The surface that this binder covered was a largely acidic patch of loops, strands and helix, with a tryptophan and a few other hydrophobic side chains among the charges. It belonged to a DUF7716 domain-containing protein from Actinomycetes, and the binder was a helical miniprotein of 76 residues. All structures and binding effects here were computed, not measured, and may be mistaken.

The target sequence: MQSTLAEVLRTAAVLPWDHALYVSAGAGALTEETPVLVWDVDDVVDDGSDLPAAARALGYEYLIGIQDVRGVVENARAQRPAPTIADLLAALRYYVAHDAFISWR

The starting binder: SIEAFKKAAKEQKKIVKKEVKNGKYDNMTDEEVQNYLMPKIRKKYPGLSPYFQHRLAVRVAKYIKKLKEEKEKAKQ

Predicted starting complex, target first:
Amino acid sequence: MQSTLAEVLRTAAVLPWDHALYVSAGAGALTEETPVLVWDVDDVVDDGSDLPAAARALGYEYLIGIQDVRGVVENARAQRPAPTIADLLAALRYYVAHDAFISWR
Amino acid sequence: SIEAFKKAAKEQKKIVKKEVKNGKYDNMTDEEVQNYLMPKIRKKYPGLSPYFQHRLAVRVAKYIKKLKEEKEKAKQ
């Protein structure tokens, strides 16, 4: 399933638990408009790439699992009751960069 | 590596087969099972990449799901 990072952040609670986000290897900084593939992390081609066929075709690589995205969103909501999509993106970018939840204290 | 991932998957499948038989996961959704497994896998297999750790958790959670379904069918 192709989507945007904003849509994933908006709908994280209902995305499949066994899926991950894949983004272009050359994507640079993540934005709300960043194209993402949402796919089963264990549904990979049997050719040694260890990527879904769709991710390989797009030149995409693994970014983060859906459960970790949900954890980021839940942690952000625990700190701000109504975080904006920009807030959630900042929290996600921090998590990807630091392997830790952002703190807004 | 893929070789380390395959070895870990075999090891974890043996462990969880006994745990399923003993009812450890009976009251857990698939999502709860994966969330339970992730920190344990990260701790046990720190040499696996984040990708392989996640893929391992998903594979093992799906295996638990299969075993729970087989256990339920055997009761009928």

At the start, the binder's second helix lay against target W17, Q67, D68 and R70. Its third helix ran from target W17 and D18 past V41 and D42 to D50 and Y62. Each mutant was built on the best design so far and compared with it.

The first mutant changed F to W at position 5 and R to E at position 55. Computed binding went down. On the third helix, R55 had formed salt bridges with target D42 and D50. Glutamate, probably repelled by those acids, held no steady contact, and the binder lay differently, with its first-helix W5 grazing target D99.

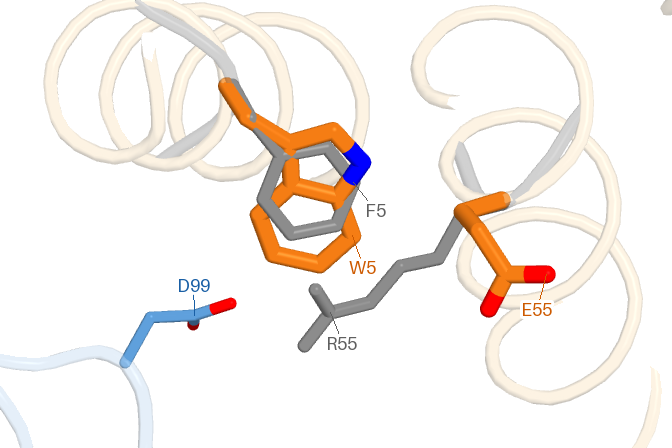
R to E at position 55 and F to W at position 5, with target D99 and the old binder overlaid on the new pose (old side chains gray, new orange, target residues blue). Here and below, any dashes link polar atoms that lie close in one sampled model; the text goes by what most predictions agree on, which may be fewer bonds.

Next came D to R at position 30, P to V at position 50 and A to L at position 61, a predicted loss. Positions 30 and 61 still touched target W17, but binder E31 and Q34 slipped off it. The new arginine also sat near target R70, a possible source of repulsion.

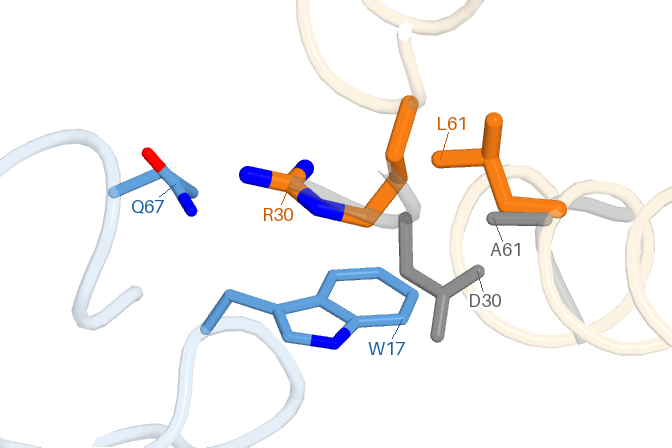
D to R at position 30 and A to L at position 61, beside target W17 and Q67.

With H to Y at position 54 and R to K at position 55, the design was predicted to bind more weakly. The tyrosine gained hydrogen bonds to the target backbone but lost histidine's bond to target Y62. Lysine kept the salt bridges without arginine's packing on target V41, D42 and V44, so fit may have mattered beyond charge.

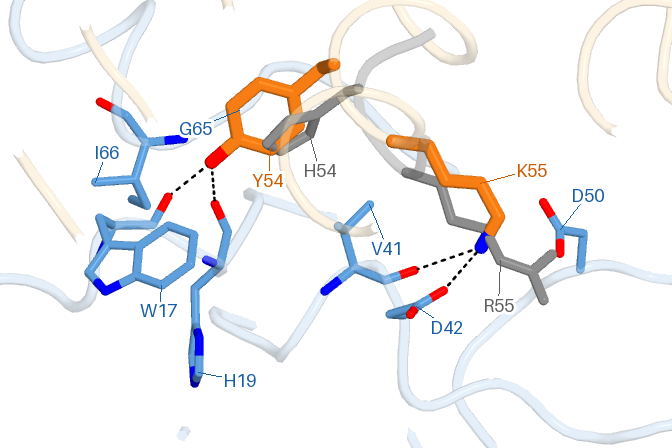
H to Y at position 54 and R to K at position 55, among target W17, H19, V41, D42 and D50.

Changing D to W at position 30 and V to Y at position 58 brought a large predicted loss, with no reliable placement of the binder. Its V58 had nestled against target D18 and V41, perhaps leaving no room for a ring, although either substitution could have been responsible.

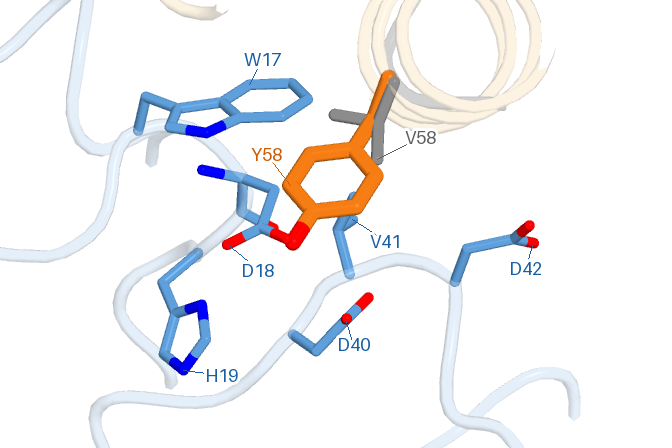
V to Y at position 58, overlaid on the earlier pose near target D18 and V41.

Another mutant combined D to L at position 30, R to W at position 55 and R to Y at position 59. Computed binding fell steeply, and the pose became uncertain. Both arginines had paired with target D42, whose charge aromatic rings could not balance.

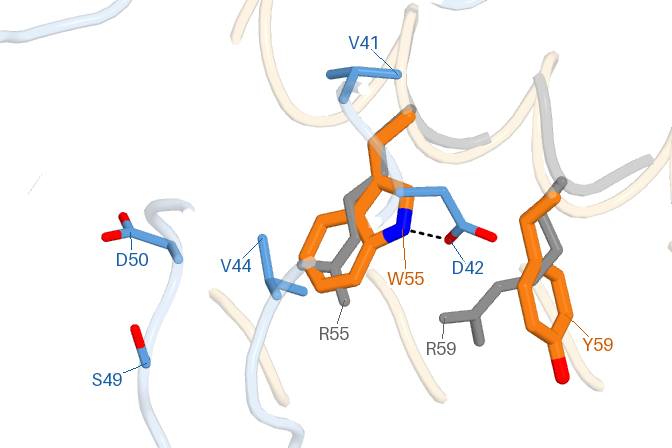
R to W at position 55 and R to Y at position 59, with target V41, D42 and D50.

F to E at position 5, R to I at position 59 and A to V at position 61 also gave a large predicted loss. No dependable complex emerged, but removing the salt bridge from binder R59 to target D42 was again a plausible cause.

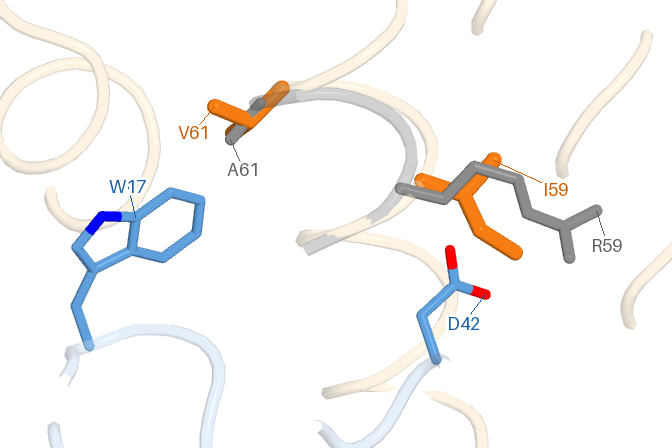
R to I at position 59 and A to V at position 61, with target W17 and D42.

Then came I to E at position 2, F to A at position 5 and Y to E at position 51. Computed binding went up, and all three were carried forward. Binder Y51 had rested on target V41, D50 and Y62; glutamate stayed against Y62 and added a hydrogen bond to target Y22. That bond may have helped, though the contacts explained the gain only partly: binder E2 approached the like-charged target D46, A5 made no steady contact, and R55 lost its salt bridges.

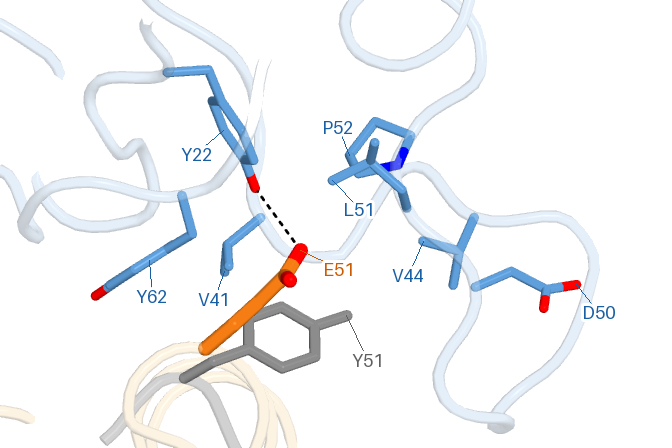
Y to E at position 51, among target Y22, V41, D50 and Y62.

On that background, E to K at position 51, F to W at position 52 and K to E at position 62 sent computed binding far down, leaving no trustworthy pose. Binder E51 had bonded to target Y22 and binder K62 had paired with target D18, so either charge reversal could have hurt.

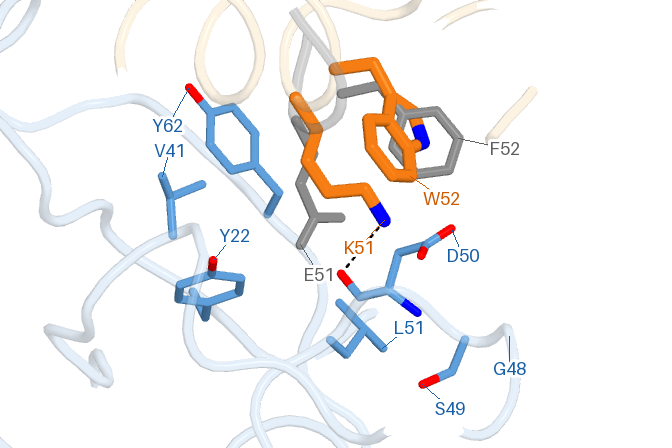
E to K at position 51 and F to W at position 52, near target Y22, D50 and Y62.

The mutant with R to K at position 55 and R to Q at position 59 was predicted to bind far more weakly and could not be placed with confidence. Binder R55 had hydrogen-bonded to the backbone of target V41, and binder R59 had paired with target D42. Lysine and glutamine apparently could not reproduce that grip.

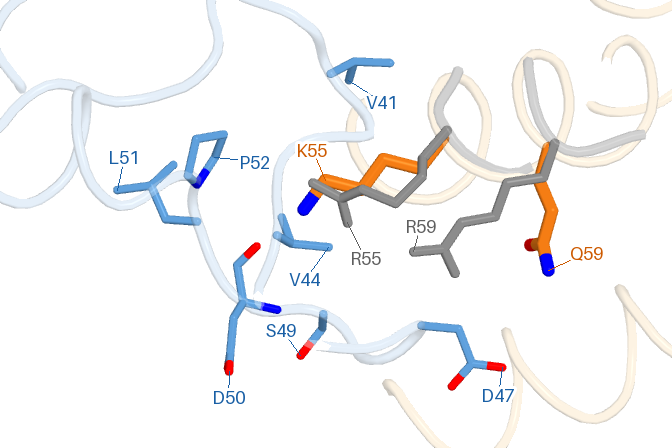
R to K at position 55 and R to Q at position 59, overlaid on the earlier pose near target V41, V44 and D50.

E to Y at position 31, R to N at position 42 and F to W at position 52 left computed binding about the same. Salt bridges to target R70 and D68 disappeared, while the tyrosine lay against target W17, Q67 and R70 and the new tryptophan hydrogen-bonded to target D50. The gains may have offset the losses.

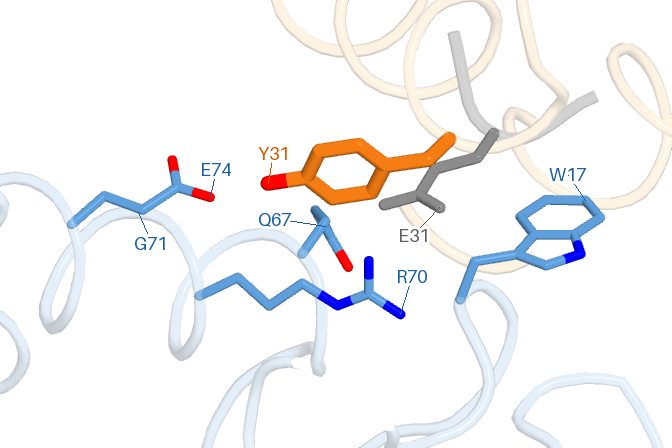
E to Y at position 31, with target W17, Q67 and R70.

Pairing K to N at position 6 with K to E at position 62 produced a large predicted loss. Binder K62 had leaned on target W17 and paired with target D18; glutamate did neither, presumably repelled by the aspartate. The binder took a different pose, with its N6 against target H98 and D99.

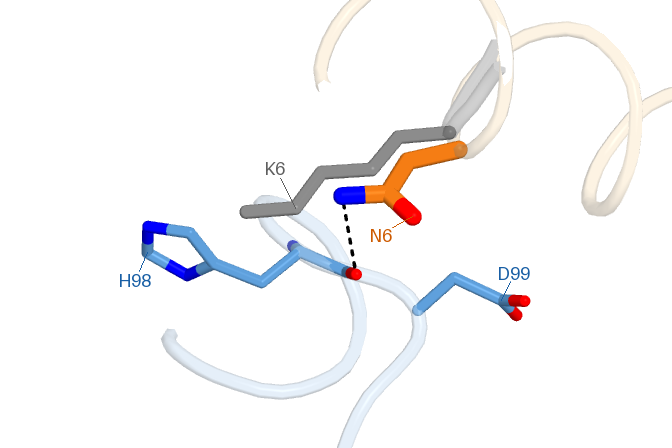
K to N at position 6, near target H98 and D99, with the old binder overlaid on the new pose.

The next mutant changed D to P at position 30 and N to L at position 35. It was predicted to bind more tightly and became the best design so far. Proline stayed on target W17, while leucine settled against target Q67, which asparagine had only brushed. Binder E31 and Q34 gained hydrogen bonds to that glutamine as binder H54 let go of it, suggesting that the substitutions together seated the second helix better.

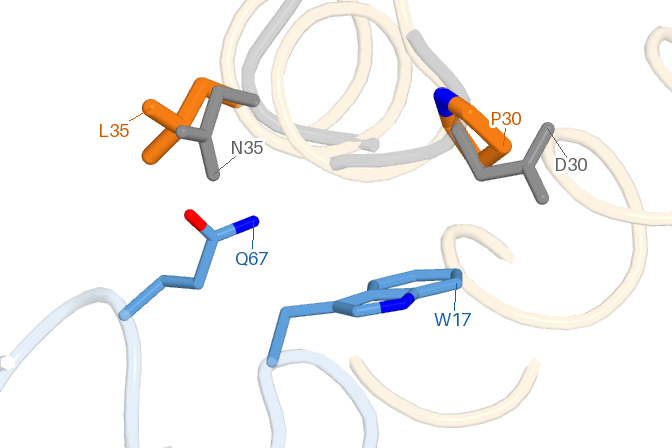
D to P at position 30 and N to L at position 35, beside target W17 and Q67.

From there, E to Q at position 31 and L to E at position 35 lowered computed binding sharply. Both residues kept their packing partners, but position 31 lost its salt bridge to target R70 and its backbone hydrogen bond to target Q67, which probably contributed.

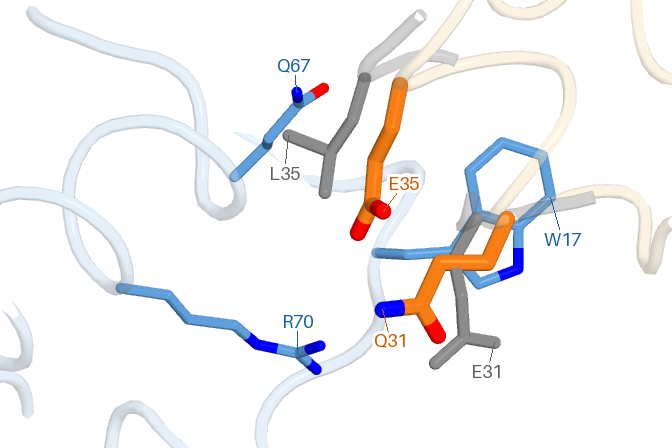
E to Q at position 31 and L to E at position 35, with target W17, Q67 and R70.

After E to K at position 11, L to R at position 35 and F to N at position 52, predicted binding was essentially unchanged. Position 11 stayed out of the interface. The other two exchanged packing for polar contacts, arginine pairing with target E74 and asparagine hydrogen-bonding to target D50, in a seemingly even trade.

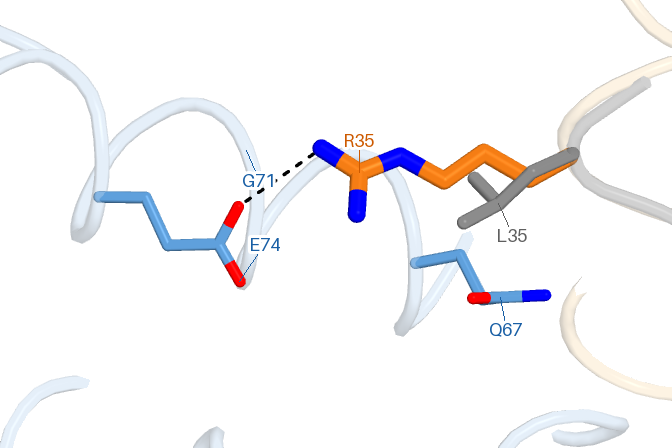
L to R at position 35, near target Q67, G71 and E74.

For P to L at position 30, E to D at position 31 and R to K at position 42, the predicted loss was large. Leucine still touched target W17, but the salt bridges to target R70 and D68 were gone. The charges had been preserved, so the shorter side chains may have lacked the reach.

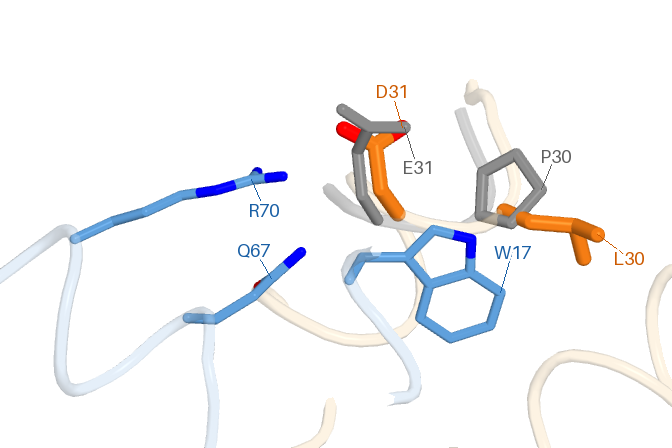
E to D at position 31 and P to L at position 30, with target W17, Q67 and R70.

With E to K at position 2 and R to Q at position 42, computed binding dropped a long way. Lysine removed a like-charge pairing with target D46 but only skimmed target G48 and D50. The salt bridge to target D68 vanished and the binder shifted, perhaps because nothing made up for that link.

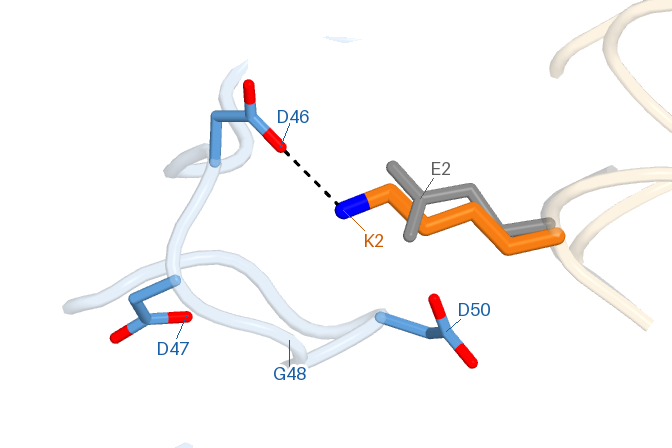
E to K at position 2, near target D46, G48 and D50.

The best design overall therefore carried I to E at position 2, F to A at position 5, D to P at position 30, N to L at position 35 and Y to E at position 51. It was predicted to bind far more tightly than the start, with a confidently modelled interface.

Its sequence: SEEAAKKAAKEQKKIVKKEVKNGKYDNMTPEEVQLYLMPKIRKKYPGLSPEFQHRLAVRVAKYIKKLKEEKEKAKQ

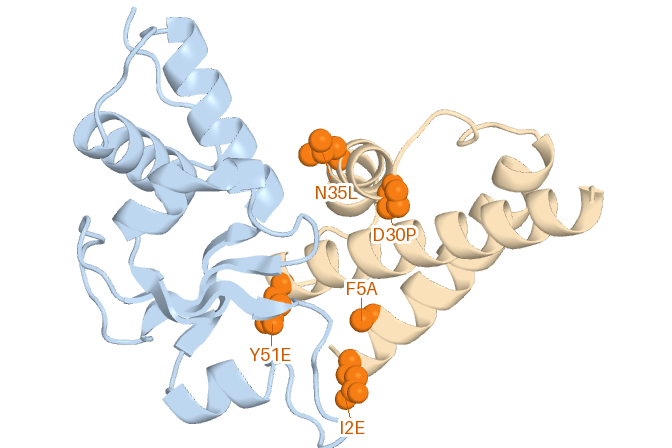
The final complex, with the target pale blue, the binder pale orange and side chains that differ from the start as orange spheres.

On the binder's third helix, the predictions favored positive side chains facing the acidic loops: arginines at 55 and 59 near target D42, and lysine at 62 against target D18. Alongside them, they favored glutamate at 51 for target Y22, histidine at 54 for target Y62, and small hydrophobic residues at 58 and 61 by target W17.

On the second helix, they favored proline at 30 on target W17, glutamine at 34 and leucine at 35 on target Q67, and glutamate at 31 and arginine at 42 reaching target R70 and D68. Those salt bridges seemed expendable only when new contacts appeared, while positions 35 and 52 allowed some variety. Because substitutions always came in groups, each preference remained an inference. Taken together, the predictions argued against acids at 55 or 62, replacing the arginine at 59, adding bulk at 58, and shortening a salt-bridging side chain even when its charge was kept.